# Side-chain swaps in a minibinder against a bacterial plasmid stabilization system protein

Target sequence: MKWEIIYHKDVDDDLKSVGPSAAKRIIHTINKKLTCEPEKFGVPLSHNLKDFQKLRIGDFRLVYQVFQKKVIVFVLAVGPRRDKEIYRSASDRL

Starting binder, 82 residues: QRERERERERENERLLREMKEVAEEDGTPSAKERYRRVKEAVKRGDPRALNRLAKESAGNPLGRRMAKLIQRLQLNVLKANQ

Computed backbone of the complex, before any changes:
């Protein structure tokens, strides 16, 4: 089963901000892991981000949700693992 | 389950009303056309069309507000019948 990936519109800017080399690695990991086994690698989030999962990709973190019936992975935010900035950005996008 | 679906439908109606107001405040033909396309995409349950429409919204304050409303509609469409 192959899952379709949909990116929140602000993820384009997230990827630009991490630089082209990191963005390429992040996109590669998304296409490798989340298109086939999207729930295997993530860690569930709570509170206002319940139903979302986080995935560590090197020095970066991905916030996403899996929609089983639609076979879609929705990527909400990408950012550095430092501080809680990524979760603040993700919450603001809801 | 049915109550959650009705609640999401009521929220979508509120969000679409707000989008109509933003499009009227903008006043341009392109903003009115975007509202029409968003309404159609919500009716057919098309989260990909909503994603494209959000990305195509202008970078001015009204366009950013439209994009945020579209993204909330998209999430509700993704959640439907889950």
């Amino acid at each position: 089963m192959k899952w379709e990936i949909i990116y929140h519109k602000d993820v384009d800017d997230d990827l630009k901000s991490v630089g082209p080399s990191a963005a390429k690695r992040i996109i590669h990991t998304i296409n490798k892991k989340l298109t086939c086994e999207p729930e295997k690698f993530g860690v569930p989030l709570s509170h206002n981000l319940k139903d979302f999962q986080k995935l560590r990709i090197g020095d970066f973190r991905l916030v996403y949700q899996v929609f089983q019936k639609k076979v879609i992975v929705f990527v909400l935010a990408v950012g550095p693992r430092r501080d809680k900035e990524i979760y603040r950005s993700a919450s603001d996008r809801l | 389950q049915r109550e959650r679906e009705r609640e999401r439908e009521r929220e979508n109606e509120r969000l679409l009303r707000e989008m109509k107001e933003v499009a009227e405040e903008d006043g341009t033909p392109s903003a009115k056309e975007r509202y029409r396309r968003v309404k159609e995409a919500v009716k057919r349950g098309d989260p990909r069309a909503l994603n494209r429409l959000a990305k195509e919204s202008a970078g001015n304050p009204l366009g950013r507000r439209m994009a945020k409303l579209i993204q909330r509609l998209q999430l509700n469409v993704l959640k439907a019948n889950q």

The site on the target combined strand residues, including the hydrophobic I6, F67, I72 and F74, with polar neighbors such as H8, K9, D10 and K70. The binder met it with helices 3 and 4 and its C-terminal tail.

All structures and binding effects described here came from computational prediction, and none from experiment. Each mutant was compared with the parent, the best design up to that point.

## L to F at position 75

This swap was predicted to be damaging. The binder's L75, in helix 4, had packed against target F74, and phenylalanine also reached target F52 and L94. However, binder N51 lost its hydrogen bond to the target's Y7 backbone, and binder K55 left target K9. The larger ring may have gained its contacts at the expense of helix 3. Leucine stayed.

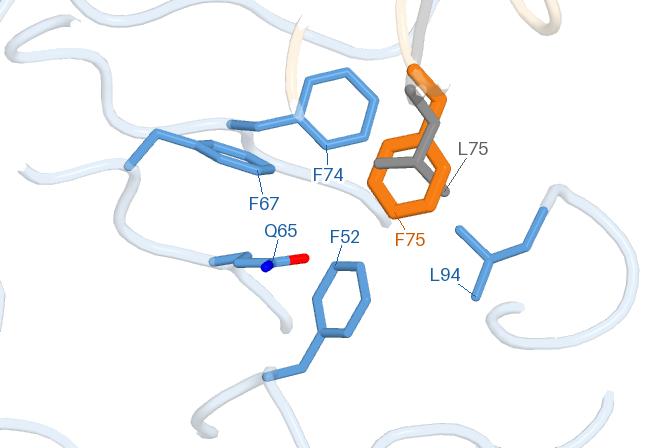
L to F at position 75, with the old side chain in gray, the new one in orange, and target residues including F52, F74 and L94 in blue. In every panel, a dashed line is a polar contact in that particular model; a bond that most other predictions lack is treated as absent in the text.

## Q to T at position 71

The prediction for this helix 4 swap was strongly advantageous. Glutamine had packed against target H8 and K9, hydrogen bonding to H8 and the K9 backbone, whereas threonine only packed against H8. Nearby, binder R72, Q74 and L75 gained contacts with target L94, F74 and F67, respectively, although binder L78 left target F74. A compact side chain probably let the helix settle better, outweighing the lost hydrogen bonds. This mutant became the parent.

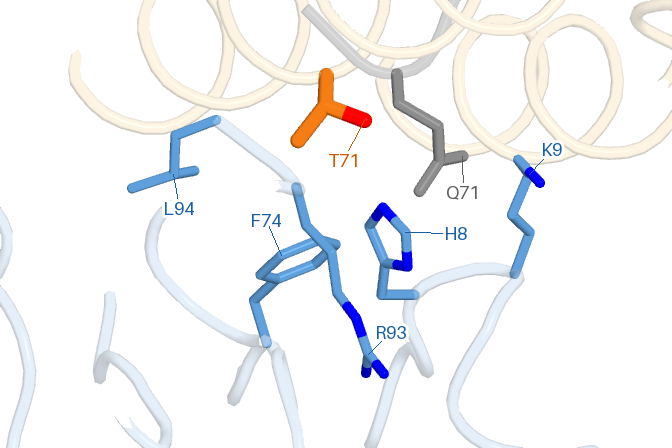
Q to T at position 71, beside target H8, K9 and F74.

## K to Q at position 55

This helix 3 swap was predicted to be tolerated, with no real change. Glutamine packed against target K9 just as lysine had, so the positive charge seemed dispensable. The parent was retained.

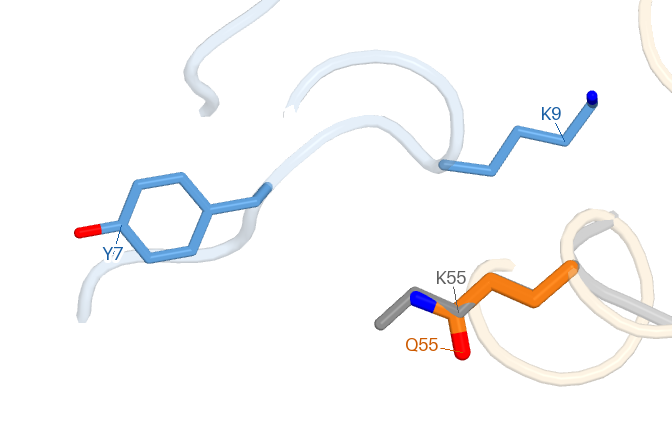
K to Q at position 55, with target Y7 and K9.

## R to V at position 48, K to Q at position 55, R to N at position 72 and Q to M at position 74

Together, these swaps were predicted to be advantageous. In helix 3, V48 gave up arginine's salt bridge to target E4, while Q55 added a hydrogen bond to the target's Y7 backbone. In helix 4, N72 only grazed target L94, where arginine had packed, and M74 offered target F74 a more hydrophobic partner than glutamine.

The binder's S57 backbone also gained a hydrogen bond to target K9, though some packing elsewhere was lost. No single swap could take the credit, and Q55 alone had made no difference. All four were carried forward in the new parent.

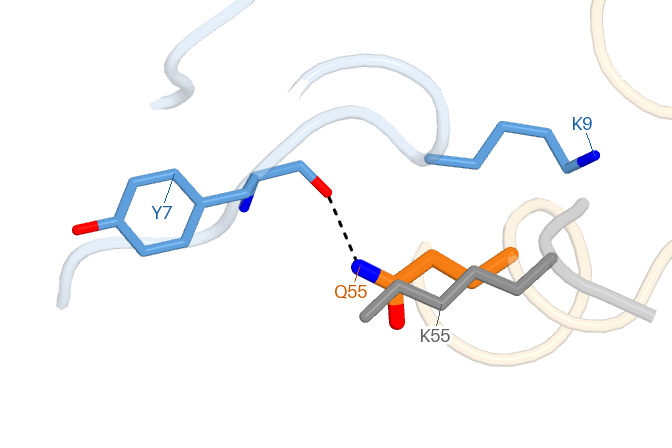
K to Q at position 55 in the combined mutant, with target Y7 and K9.

## N to D at position 51

Aspartate here was predicted to be severely damaging. The binder's N51, in helix 3, had packed on target I6 and hydrogen bonded to the Y7 backbone. The mutant adopted a different pose, with its aspartate forming a salt bridge to target K24. Aspartate has asparagine's shape but carries a charge and lacks its hydrogen bond donor, which probably made it a poor partner for the strand. Asparagine was kept.

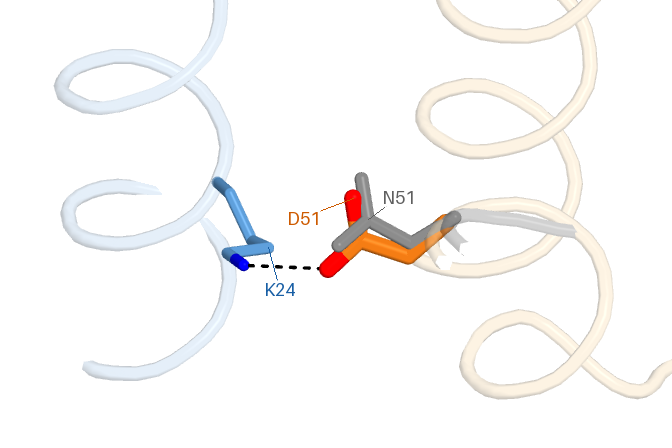
N to D at position 51, with target K24 and the old binder laid onto the new pose.

## K to P at position 68

This mutant was predicted to be highly damaging. Binder K68 had hydrogen bonded to the target's D92 backbone and packed on L94. Proline made no lasting contact, and binder S57 lost its bond to target K9. Lacking a backbone NH, proline may also have distorted helix 4. The swap was dropped.

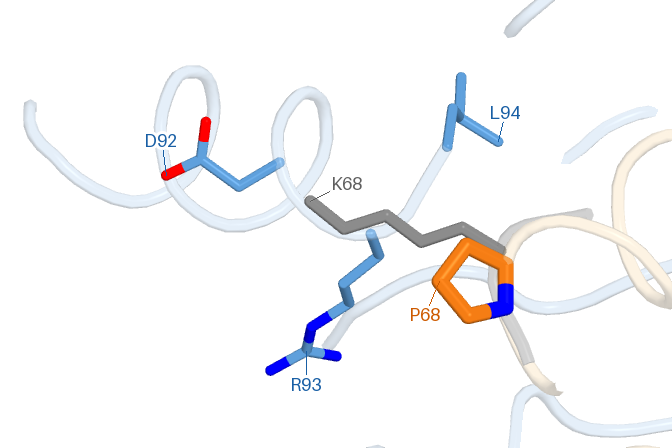
K to P at position 68, near target D92, R93 and L94.

## A to L at position 67, N to D at position 72, L to M at position 78 and Q to A at position 82

The predicted effect of this set was damaging. Binder L67 packed on target H8 and K9, which was more than alanine had managed. Binder M78 kept target F67 and I72, left K70, and reached I6 and F74. Positions 72 and 82 remained marginal. The binder's K79 lost its salt bridge to target D51, but the contacts did not identify a culprit. None of the swaps was kept.

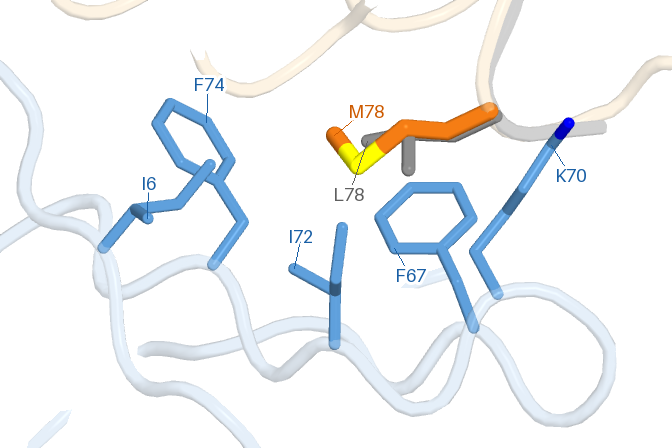
L to M at position 78 in the combined mutant, with target I6, F67, K70, I72 and F74.

## L to I at position 78

Predictions marked this swap as very damaging. Leucine, late in helix 4, had packed against target F67, K70 and I72, and isoleucine no longer reached I72. Branching nearer the backbone probably spoiled the fit, and isoleucine also favors helices less. Equal size and similar hydrophobicity were not enough, so leucine remained.

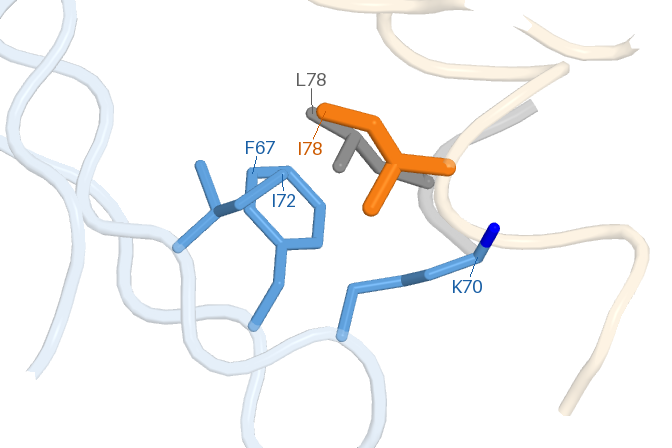
L to I at position 78, against target F67, K70 and I72.

## K to F at position 79

Phenylalanine at this helix 4 position was predicted to be severely damaging. It replaced lysine's salt bridge to target D51 with packing on target F52, F67 and L94. Meanwhile, binder Q55 and S57 lost their contacts with target K9, and binder K68 lost its bond to the target's D92 backbone. Accommodating the ring may have pulled the binder off these anchors. The parent stood.

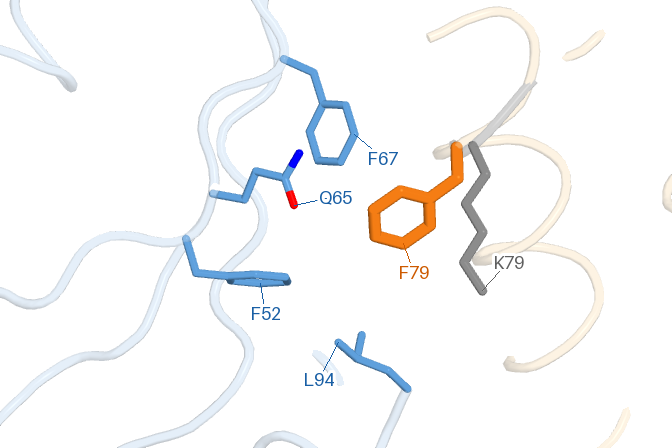
K to F at position 79, with target F52, F67 and L94 and the old binder laid onto the new pose.

## N to Q at position 51

This swap was predicted to be strongly damaging. Glutamine preserved asparagine's contacts with target I6 and the Y7 backbone, but the pose shifted. Binder Q55 lost target Y7 and K9, and binder S57 also lost K9. The extra methylene apparently changed the spacing between helix and strand. Taken with the aspartate mutant, this suggested that both length and chemistry mattered, and asparagine stayed.

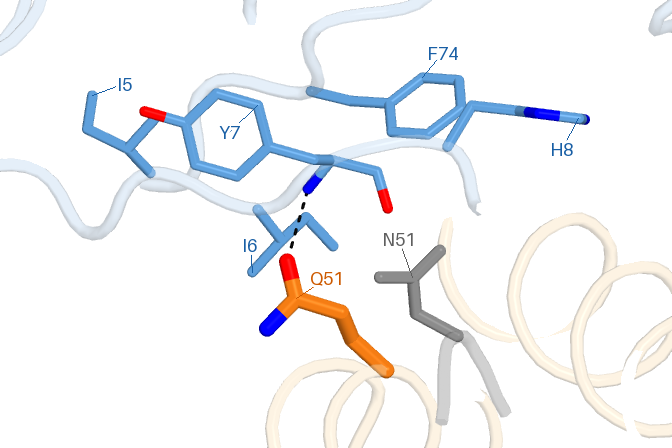
N to Q at position 51, alongside target I6, Y7 and H8.

## T to I at position 71

Isoleucine was predicted to be tolerated, leaving the design about level with the parent. Threonine by now packed on target F74, and isoleucine touched both F74 and H8. Both residues branch at the beta carbon, so that shape probably mattered more than the hydroxyl. Threonine was retained.

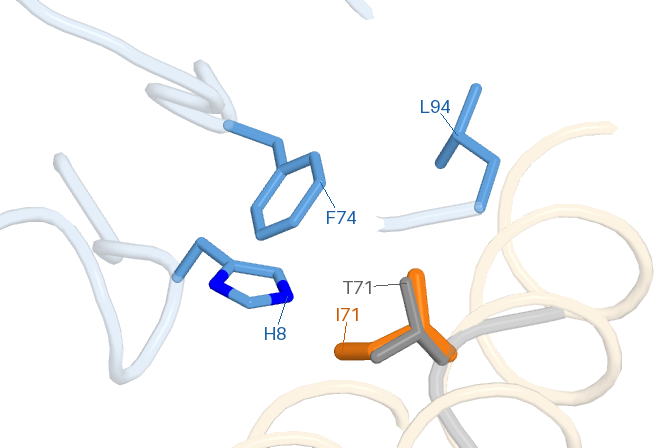
T to I at position 71, with target H8, F74 and L94.

## N to T at position 81

In the binder's tail, this swap was predicted to be neutral. Threonine packed against target K69, which asparagine had only brushed. A contact on a flexible end probably contributed little, and it was not adopted.

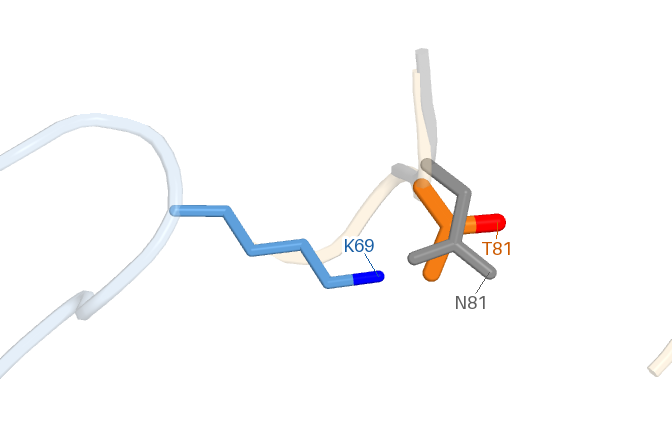
N to T at position 81, next to target K69.

## V to W at position 77

This helix 4 swap was predicted to be tolerated, without a clear gain. Tryptophan packed on target K70, which valine had scarcely reached, while contact with target I72 passed from binder L78 to binder P47. This edge of the interface seemed to have room for bulk but little use for it. Valine stayed.

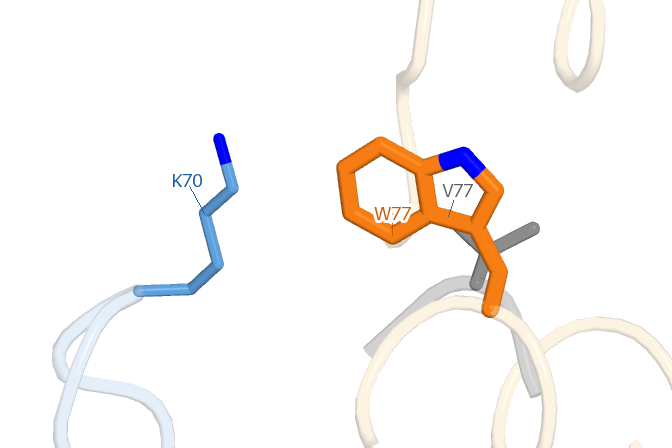
V to W at position 77, beside target K70.

## P to L at position 47

For this helix 3 swap, the prediction was heavily damaging. Proline had made only glancing contact with target I72. Leucine packed on target K70, the pose shifted, and binder Q55 and S57 lost their hold on target Y7 and K9. Proline may have helped position the helix through its compactness or rigidity, and it was kept.

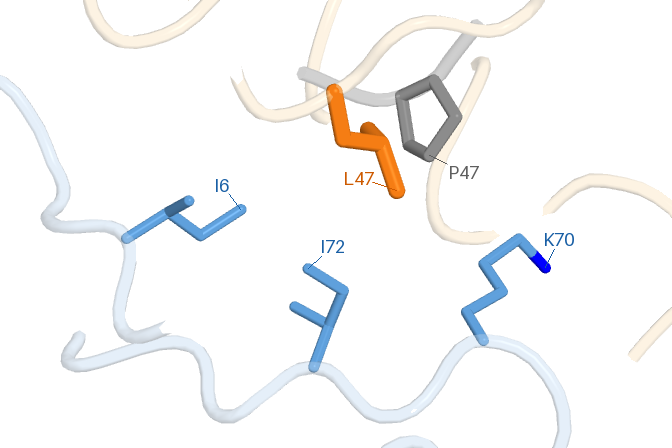
P to L at position 47, with target I6, K70 and I72.

## R to L at position 64, M to V at position 74, L to Q at position 78 and K to N at position 79

These helix 4 swaps were collectively predicted to be extremely damaging. In the parent, R64 and K79 formed salt bridges with target D10 and D51, M74 packed on target F74, and L78 sat against target F67, K70 and I72. The mutant could not be placed reliably on the target, so its contacts were unknown. Removing charges while weakening hydrophobic packing was a plausible cause, but blame could not be divided. The set was discarded.

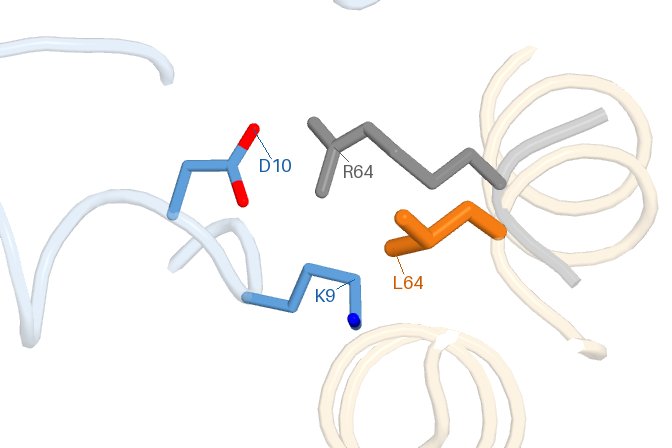
R to L at position 64, with target K9 and D10 and the mutant laid onto the parent's pose.

## M to F at position 74

This swap was predicted to be damaging. Like methionine, the binder's new phenylalanine packed on target F74, and it also reached target I6. Binder S57, however, lost its hydrogen bond to target K9. A rigid ring may have fitted less easily than flexible methionine, which remained.

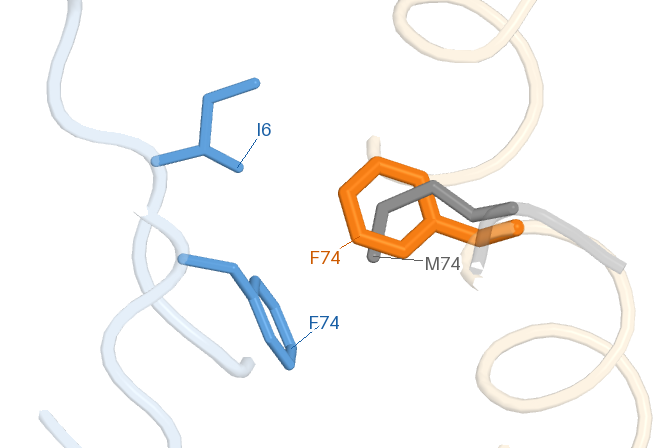
M to F at position 74, against target I6 and F74.

## K to N at position 79

Alone, this swap was predicted to be tolerated, with little net effect. Asparagine gave up the salt bridge to target D51 and packed on target F67. The bridge thus seemed dispensable, which pointed to bulk or hydrophobicity as phenylalanine's problem here. It also made N79 an unlikely sole cause of the earlier combined mutant's decline. The parent kept lysine.

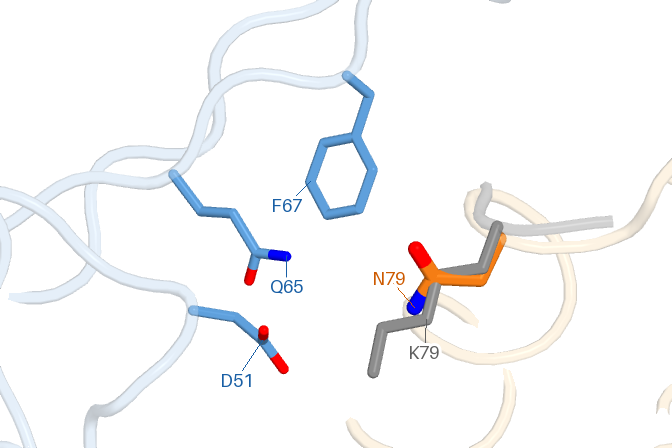
K to N at position 79, with target D51, Q65 and F67.

## The resulting design

The best design overall carried Q to T at position 71, R to V at position 48, K to Q at position 55, R to N at position 72 and Q to M at position 74. Its predicted binding was far better than that of the starting binder, and its interface was modelled with confidence.

Final sequence: QRERERERERENERLLREMKEVAEEDGTPSAKERYRRVKEAVKRGDPVALNRLAQESAGNPLGRRMAKLITNLMLNVLKANQ

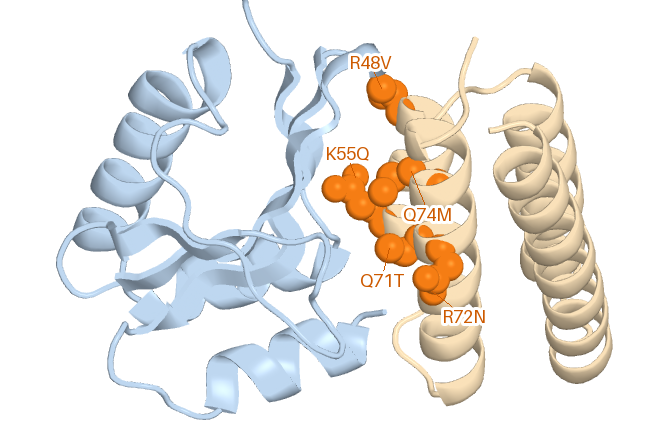
The whole final complex, with the target in pale blue, the binder in pale orange, and side chains that differ from the start as orange spheres.

## What this target wants from a binder

The predictions favored a closely fitted helix 4 over target F67, I72 and F74: a beta-branched threonine or isoleucine at binder position 71, flexible methionine at 74, and leucines at 75 and 78. They also favored asparagine at 51, against target I6 and the Y7 backbone, along with proline at 47 and lysine at 68. Binder Q55, S57 and R64 completed the modelled polar contacts with target Y7, K9 and D10, though their individual worth was not established. Positions 77 and 81 accepted substitutions, and 79 accepted either lysine or asparagine.

The predictions disfavored phenylalanine at 74, 75 or 79, isoleucine at 78, proline at 68, leucine at 47, and a charged or longer replacement at 51. Extra hydrophobic contact repeatedly failed to pay when it came with a loss of the binder's hold around target Y7 and K9.